Target, a bacterial DUF559 domain-containing protein: MLPFNKRLKCFARALRRNMTDAENRIWAKIRRKQLKGHQFYRQKNIGNYIVDFYCPAANLIIEIDGGQHYSDEGLRRDAVREKYLEHLGFEVIRFSDRDVFENLEAVLDIVSDHLVSVEP

Starting minibinder, 69 residues: EKEFKKNLKAMTLKEIKKIFKKIYLEDEEEWKKQSPYLKGMSKDEWADDAAQDSVDNLKFEYPEEFKNQ

Co-folded model of the target and the binder:
Amino acid sequence: MLPFNKRLKCFARALRRNMTDAENRIWAKIRRKQLKGHQFYRQKNIGNYIVDFYCPAANLIIEIDGGQHYSDEGLRRDAVREKYLEHLGFEVIRFSDRDVFENLEAVLDIVSDHLVSVEP
Amino acid sequence: EKEFKKNLKAMTLKEIKKIFKKIYLEDEEEWKKQSPYLKGMSKDEWADDAAQDSVDNLKFEYPEEFKNQ
Repeated sequence: MLPFNKRLKCFARALRRNMTDAENRIWAKIRRKQLKGHQFYRQKNIGNYIVDFYCPAANLIIEIDGGQHYSDEGLRRDAVREKYLEHLGFEVIRFSDRDVFENLEAVLDIVSDHLVSVEP
Repeated sequence: EKEFKKNLKAMTLKEIKKIFKKIYLEDEEEWKKQSPYLKGMSKDEWADDAAQDSVDNLKFEYPEEFKNQ
């Protein structure tokens, strides 16, 4: 395989691997501008963090919580991360895996409300 | 990285999409992983959609290399 094509293959795999079931469920509904014509990106680097989903037009970050904030260190890291992202001007909304599995339509309604307040 | 960016600049997004689509069509494991979330899609439709998604992400990460497309 040509080195260029191998690099593209690595790029493609990075976009799709390591996504949880909850993340795949959300992505299926927001991909390809399905949600009010807004473009979303996955696994986006912002500063030193990789965010789950990012909509540039709405300056919106969506985080799907994997449940690690039961430890004191996990809670502190979550707070530091959110303050950093909010300081940069991003709006951060968080959902649990359970929210996605049990209430996906409600999750999408909340996301949509953040898009309606900001033009694409 | 310099060589990758040079190669990106030398190619159209349509040419790159064809490469991505071939990659996805050859990835049976990924198709089986994704198909439960995308009911009603054939493998070919999924591969085309995934390829376009990969192109959109590539252009977002390398905007300068694709500024004329």

The site on the target has three parts. A helical stretch presents a nonpolar face of Phe4, Leu8, Phe11, Ala12 and Leu15, bordered by Arg7, Lys9 and Arg16. A second region runs from helical residues Asp21, Asn24, Arg25, Trp27 and Ala28 to loop residues Arg31 and Arg32. Strands supply Tyr41, Arg42, Lys44 and Tyr54.

All structures and binding outcomes described here come from computation, and none is an experimental measurement. Substitutions are always in the binder, and each candidate is compared with the parent sequence, meaning the best design up to that point.

## Candidate 1: Ala50→Gly

Binder Ala50, in helix 4, only grazes target Arg16. The predicted effect of Ala50→Gly is a loss of binding, and the parent sequence is kept. Gly50 has no stable target contact, and binder Ile16, Gln34 and Asp56 lose their interactions with target Leu8, Asn24 and Arg32, respectively. Glycine favors helices less than alanine does, so a loosened helix 4 may underlie these scattered losses.

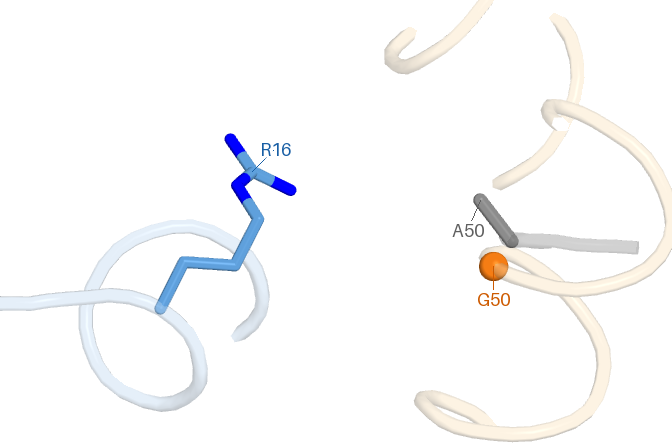
Ala50→Gly beside target Arg16, with the old side chain in gray, the new one in orange and the target in blue. Here and below, any dashes link polar atoms that lie close in one sampled model; a bond that most other predictions lack is treated as absent in the text.

## Candidate 2: Glu61→Met

Binder Glu61, in helix 4, rests against target Phe11 and forms a salt bridge with target Lys44. Computed against the parent sequence, Glu61→Met is negative for binding and is dropped. Methionine preserves the Phe11 contact but cannot pair with the lysine, and giving up that attraction for nothing new is the likely cost.

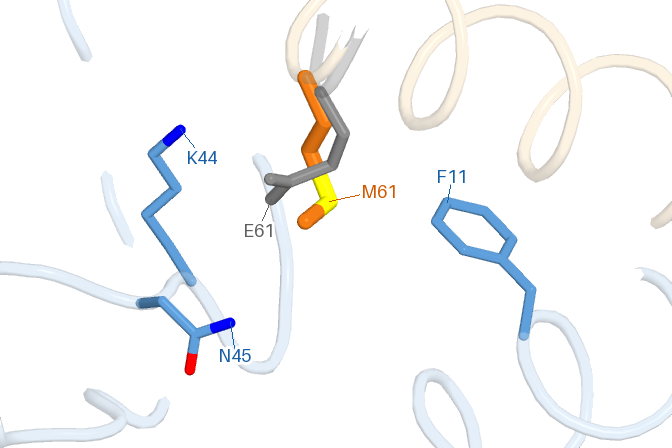
Glu61→Met with target Phe11, Lys44 and Asn45.

## Candidate 3: Tyr37→Phe

Binder Tyr37, in helix 3, lies against target Asp21, Asn24 and Arg25 and hydrogen-bonds to Asp21. Tyr37→Phe is expected to leave the binder holding the target less tightly and is not kept. The ring retains its neighbors, but the hydrogen bond disappears, as does the salt bridge from binder Asp56 to target Arg32. Because only the hydroxyl is removed, its bond to Asp21 probably matters.

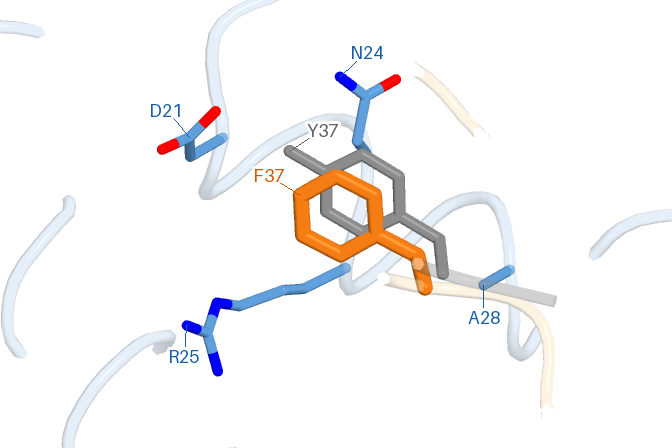
Tyr37→Phe with target Asp21, Asn24, Arg25 and Ala28.

## Candidate 4: Asn57→Tyr

Binder Asn57, in helix 4, sits among target Phe11, Leu15 and Tyr41. Following Asn57→Tyr, predicted binding is essentially unaltered, and the parent sequence stands. Tyrosine meets the same residues, while binder Ile16 loses contact with target Leu8 and binder Glu61 with target Phe11. Any benefit of the larger ring may be offset by those losses.

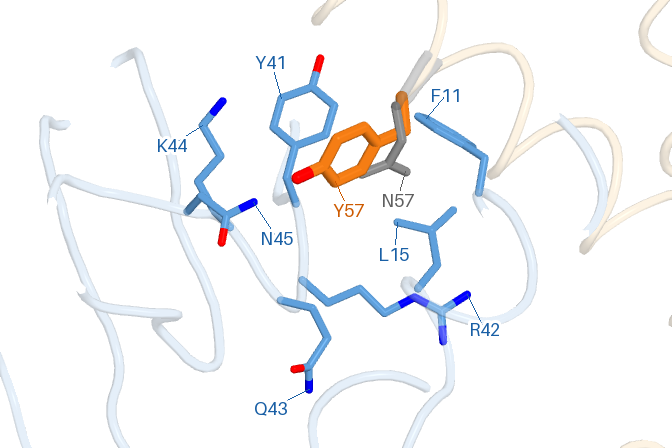
Asn57→Tyr with target residues including Phe11, Leu15, Tyr41 and Arg42.

## Candidate 5: Phe60→Tyr

Binder Phe60, in helix 4, contacts target Tyr41, Lys44, Tyr54 and Pro56. Phe60→Tyr yields a binder predicted to be about equivalent to the parent sequence, which is retained. Tyr60 keeps these contacts except Tyr54 and gains no hydrogen bond to the target, suggesting that the ring does the useful work.

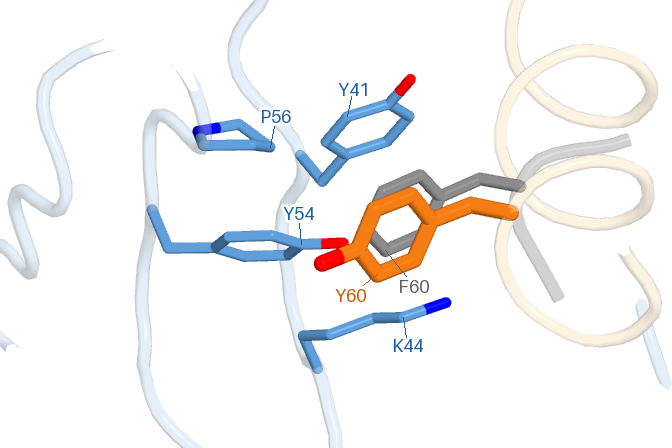
Phe60→Tyr with target Tyr41, Lys44, Tyr54 and Pro56.

## Candidate 6: Leu8→Tyr/Glu30→Arg

Binder Leu8, in helix 1, touches target Phe4, and binder Glu30, in helix 3, touches target Arg16. The prediction for Leu8→Tyr/Glu30→Arg is a large loss of binding, and both are discarded. The complex cannot be modelled reliably, so the new contacts are unknown. Tyrosine may crowd the packing around target Phe4, and arginine may repel target Arg16, but their effects cannot be separated.

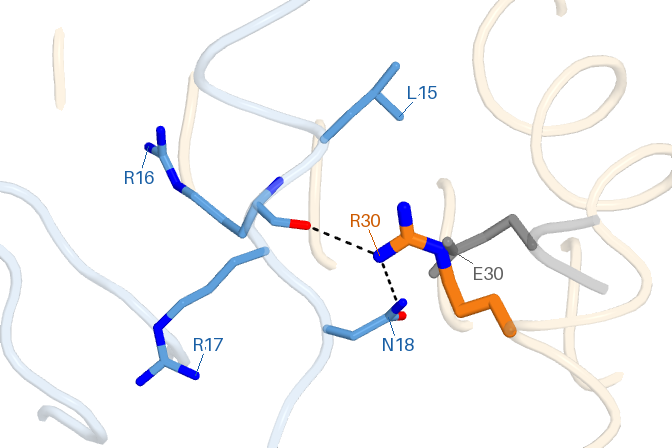
Glu30→Arg with target Leu15, Arg16, Arg17 and Asn18.

## Candidate 7: Tyr37→His/Asp56→Gln

Binder Tyr37 hydrogen-bonds to target Asp21 and also contacts Asn24 and Arg25, while binder Asp56, in helix 4, pairs with target Arg32. Computed against the parent sequence, Tyr37→His/Asp56→Gln is strongly negative for binding and is dropped. His37 reaches only target Asn24, and Gln56 merely brushes target Gln39 and Tyr41. The lost hydrogen bond, packing and salt bridge may all contribute, in unknown proportions.

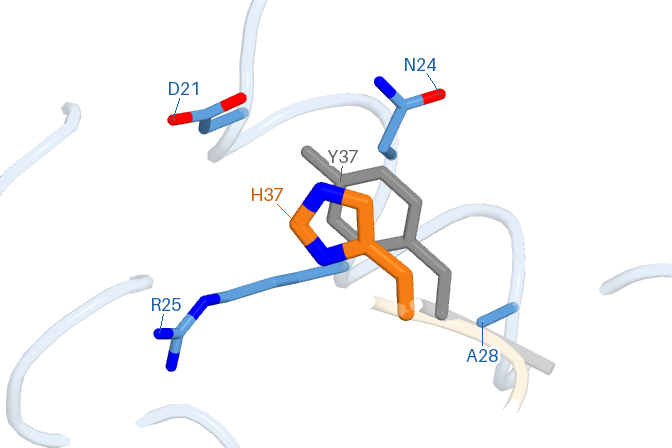
Tyr37→His with target Asp21, Asn24, Arg25 and Ala28.

## Candidate 8: Phe4→Trp

Binder Phe4, in helix 1, lies against the target's Phe4, Arg7 and Leu8. Phe4→Trp is expected to leave binding about as tight as before, so phenylalanine stays. Tryptophan covers the same residues, which suggests room for a larger aromatic ring but no reward for it.

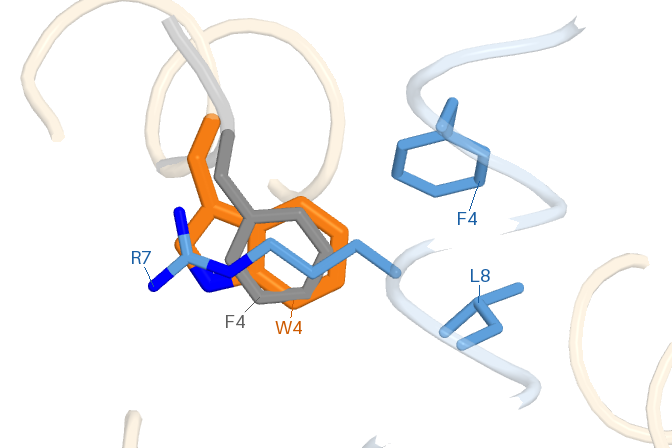
Binder Phe4→Trp with target Phe4, Arg7 and Leu8.

## Candidate 9: Gln34→Leu

Binder Gln34, in helix 3, hydrogen-bonds to target Asn24. Following Gln34→Leu, predicted binding is reduced, and glutamine is kept. Leucine still touches Asn24, but its side chain cannot hydrogen-bond. Binder Tyr37 also loses its hold on target Asp21, and binder Asp56 its salt bridge to target Arg32, so the amide may help align other polar contacts.

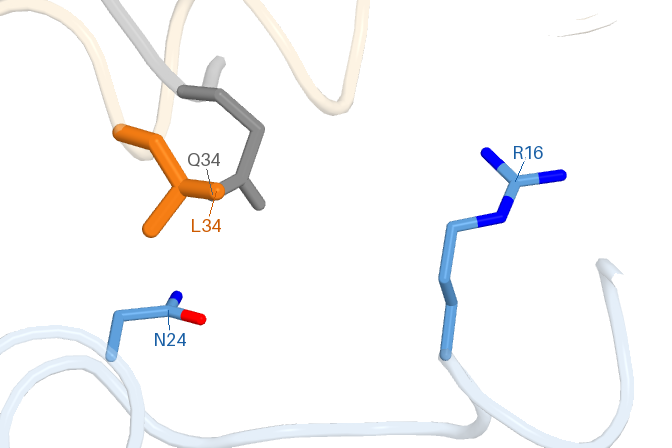
Gln34→Leu with target Arg16 and Asn24.

## Candidate 10: Leu38→Trp

Binder Leu38, in the loop after helix 3, leans on target Arg31. Leu38→Trp yields a binder modelled as roughly equal to the parent sequence and is not adopted. Tryptophan likewise contacts only Arg31, and the salt bridge from binder Asp56 to target Arg32 is lost. Extra bulk without a new partner appears to add little.

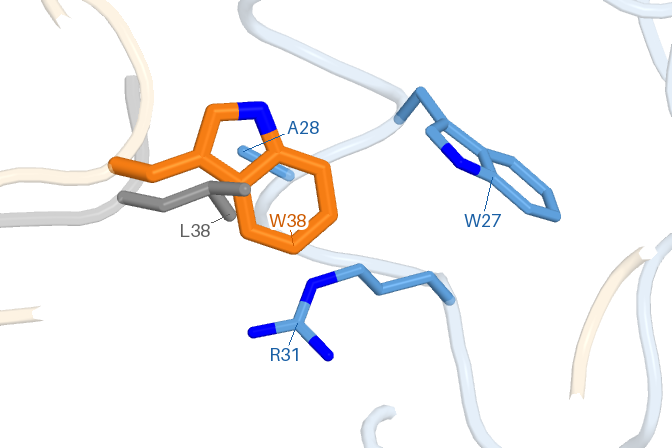
Leu38→Trp with target Trp27, Ala28 and Arg31.

## Candidate 11: Leu58→Asn

Binder Leu58, in helix 4, makes a nonpolar contact with target Phe11. The predicted effect of Leu58→Asn is a large loss of binding, and leucine is retained. No trustworthy bound arrangement emerges for this candidate. A plausible reason is that a polar amide is costly to bury against the target's hydrophobic face, and asparagine also supports helices poorly.

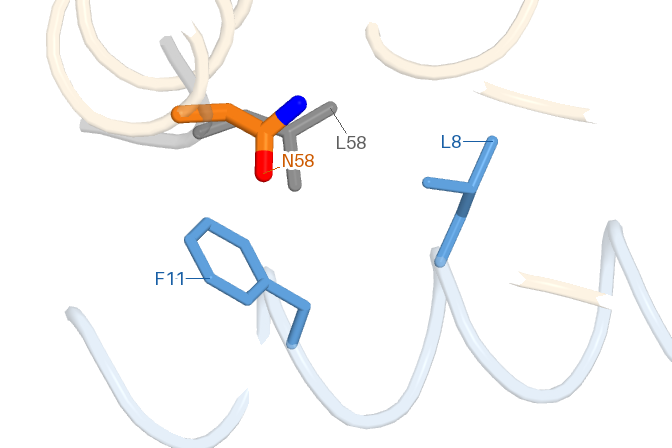
Leu58→Asn, superimposed on the pose of the parent sequence, with target Leu8 and Phe11.

## Candidate 12: Asn57→Gln

Binder Asn57 touches target Phe11, Leu15 and Tyr41 from helix 4. Computed against the parent sequence, Asn57→Gln is positive for binding and is carried forward. Gln57 keeps those contacts and adds a hydrogen bond to the backbone of target Arg42. The extra methylene probably brings the amide within reach of a bond that neither asparagine nor tyrosine makes. This apparently outweighs the accompanying loss of the salt bridge between binder Glu61 and target Lys44.

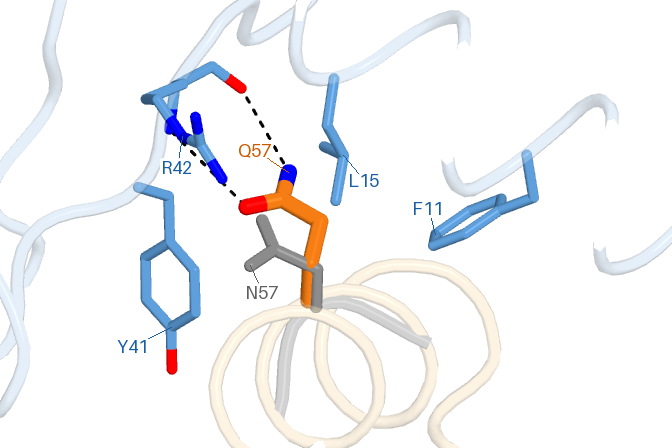
Asn57→Gln with target Phe11, Leu15, Tyr41 and Arg42.

## Candidate 13: Gln34→Tyr

In the new parent sequence, binder Gln34 still hydrogen-bonds to target Asn24. Gln34→Tyr is expected to leave the binder less tightly bound and is dropped. Tyr34 contacts target Arg16 and Asn24 and hydrogen-bonds to the Arg16 backbone instead. However, binder Tyr24 loses a hydrogen bond to target Arg16, and binder Asp49 and Gln57 lose packing against target Arg32 and Tyr41, respectively. Accommodating the ring seems to disturb more than it adds.

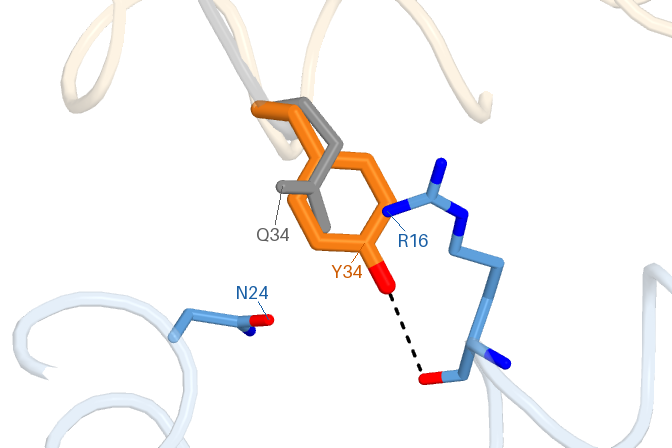
Gln34→Tyr with target Arg16 and Asn24.

## Candidate 14: Phe4→Leu/Gln52→Tyr

Binder Phe4 covers target Phe4, Arg7 and Leu8, and binder Gln52, in helix 4, lies against target Arg32. Following Phe4→Leu/Gln52→Tyr, predicted binding is sharply reduced, and neither is kept. Tyr52 still touches target Arg32, but binder Leu4 and Ile16 both lose target Leu8. Binder Tyr62 loses its hydrogen bond to target Arg7, while binder Ile19 gains contact with target Phe4. Poorer coverage of target Leu8 is a plausible cause, although neither substitution is tested alone.

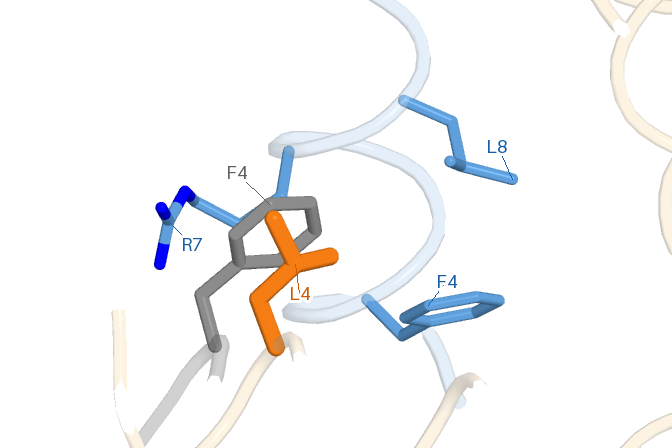
Binder Phe4→Leu with target Phe4, Arg7 and Leu8.

## Candidate 15: Asp49→Tyr

Binder Asp49, in helix 4, forms salt bridges with target Arg31 and Arg32. Asp49→Tyr yields a binder predicted to be much looser, and the parent sequence stands. Tyr49 lies against both arginines and hydrogen-bonds to Arg31, but the salt bridges are gone. A bulky neutral ring, with no replacement for the lost charge, probably suits this basic patch poorly.

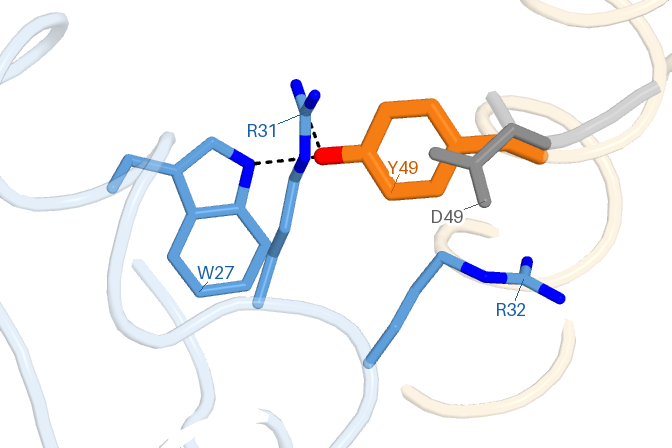
Asp49→Tyr with target Trp27, Arg31 and Arg32.

## Candidate 16: Leu38→Tyr

From its loop, binder Leu38 contacts only target Arg31. The prediction for Leu38→Tyr is a gain in binding, and the substitution joins the parent sequence. Tyr38 spans target Ala28 and Arg31, although binder Asp49 loses its packing and salt bridge with target Arg32. The Ala28 contact, made by neither leucine nor tryptophan, may explain the gain.

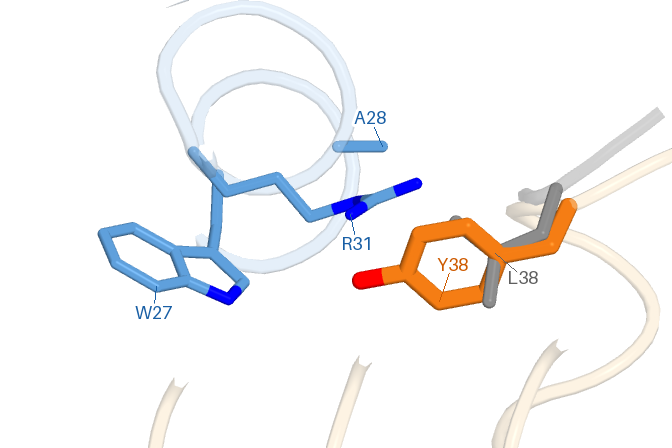
Leu38→Tyr with target Trp27, Ala28 and Arg31.

## Candidate 17: Tyr38→Thr

Binder Tyr38 now rests on target Ala28 and Arg31. Computed against the parent sequence, Tyr38→Thr is strongly negative for binding, so tyrosine stays. Thr38 makes no lasting target contact. Binder Tyr37 trades packing on target Asp21 for Ala28, and target Arg32 pairs with binder Asp49 in place of Asp56. Threonine is probably too short to anchor this loop to the target.

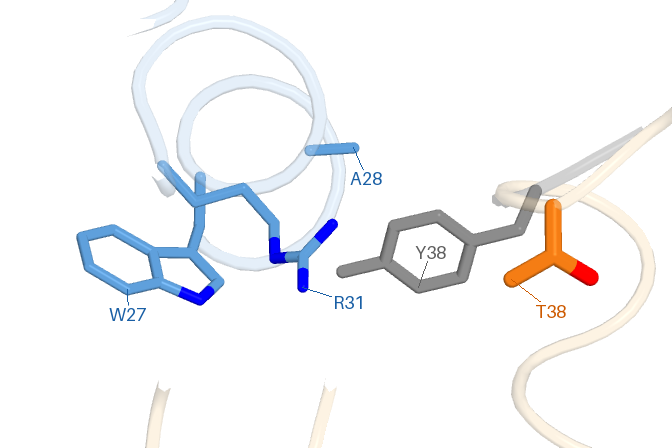
Tyr38→Thr with target Trp27, Ala28 and Arg31.

## Candidate 18: Asp49→Ser/Ser54→Asp

In helix 4, binder Asp49 forms a salt bridge with target Arg31, while binder Ser54 only skims target Phe11, Ala12 and Leu15. Asp49→Ser/Ser54→Asp is expected to leave the binder more tightly bound, and both are carried forward. Ser49 hydrogen-bonds to target Arg31 through its side chain and backbone. Asp54 touches target Ala12 and forms salt bridges with target Arg16 and Arg42. Binder Ile23, Tyr24 and Glu30 lose packing against target Leu8, Ala12 and Arg16, respectively. The pair seems to move a negative charge to a more productive place while keeping Arg31 engaged, but neither substitution can be credited alone.

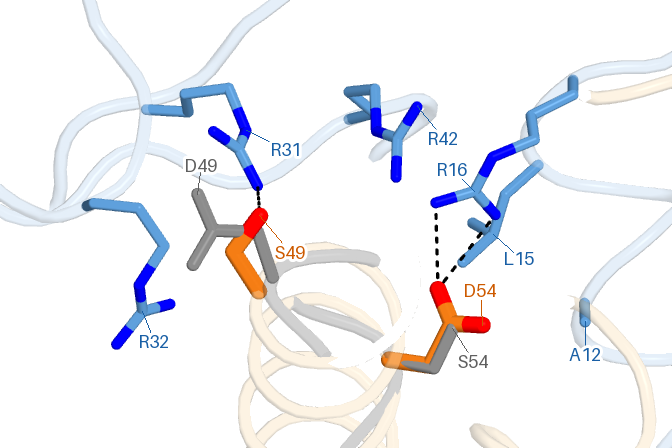
Asp49→Ser/Ser54→Asp with target Ala12, Leu15, Arg16, Arg31, Arg32 and Arg42.

## Candidate 19: Ile16→Val

Binder Ile16, in helix 2, contacts target Leu8. Following Ile16→Val, predicted binding is about unchanged, and isoleucine is retained. Valine reaches the same leucine, so the additional carbon of isoleucine appears dispensable.

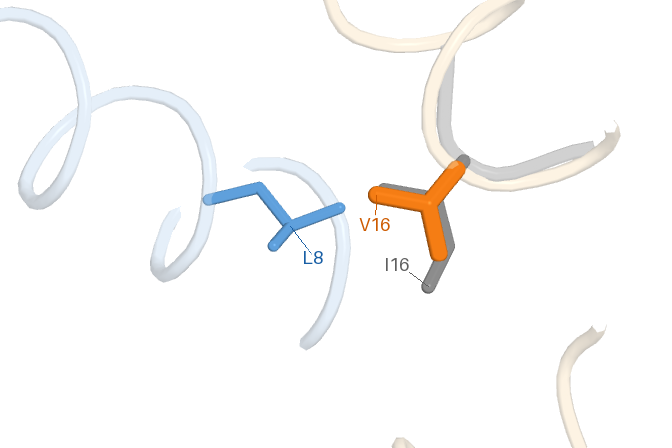
Ile16→Val with target Leu8.

## Final design and target preferences

The best design is candidate 18, which carries Leu38→Tyr/Asp49→Ser/Ser54→Asp/Asn57→Gln. It is predicted to bind far better than the starting design, and its interface is modelled with confidence.

Final sequence: EKEFKKNLKAMTLKEIKKIFKKIYLEDEEEWKKQSPYYKGMSKDEWADSAAQDDVDQLKFEYPEEFKNQ

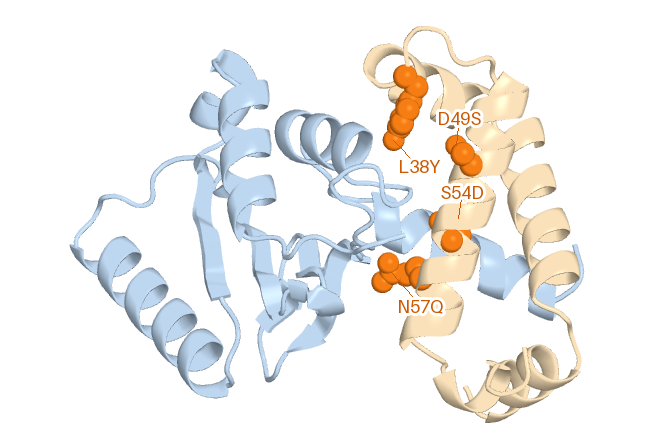
The final complex, with the target in pale blue, the binder in pale orange and the side chains that differ from the start as orange spheres.

The predictions favor nonpolar coverage of the target's Phe4, Leu8 and Phe11, supplied by binder Phe4, Leu8, Met11, Ile16, Ile19, Phe20 and Leu58, plus an aromatic ring at binder position 60 against the target strands. Trp4, Val16 and Tyr60 are each tolerated in the binder without benefit.

Around the target's arginines, they favor an acidic, polar helix 4. Binder Asp53 pairs with target Arg31 and Arg32, binder Asp54 with target Arg16 and Arg42, and binder Asp56 with target Arg32. Serine suits binder position 49 when accompanied by Asp54. Elsewhere, reach and hydrogen bonding appear to count for more than size: binder Gln57 bonds to the backbone of target Arg42, binder Tyr37 offers its hydroxyl to target Asp21, and binder Tyr38 spans target Ala28 and Arg31.

In the binder, the predictions disfavor glycine at 50, asparagine at 58, tyrosine at 49, threonine at 38, phenylalanine at 37, methionine at 61, and leucine or tyrosine at 34. They also strongly disfavor Leu8→Tyr/Glu30→Arg, Tyr37→His/Asp56→Gln and Phe4→Leu/Gln52→Tyr, which are assessed only as pairs.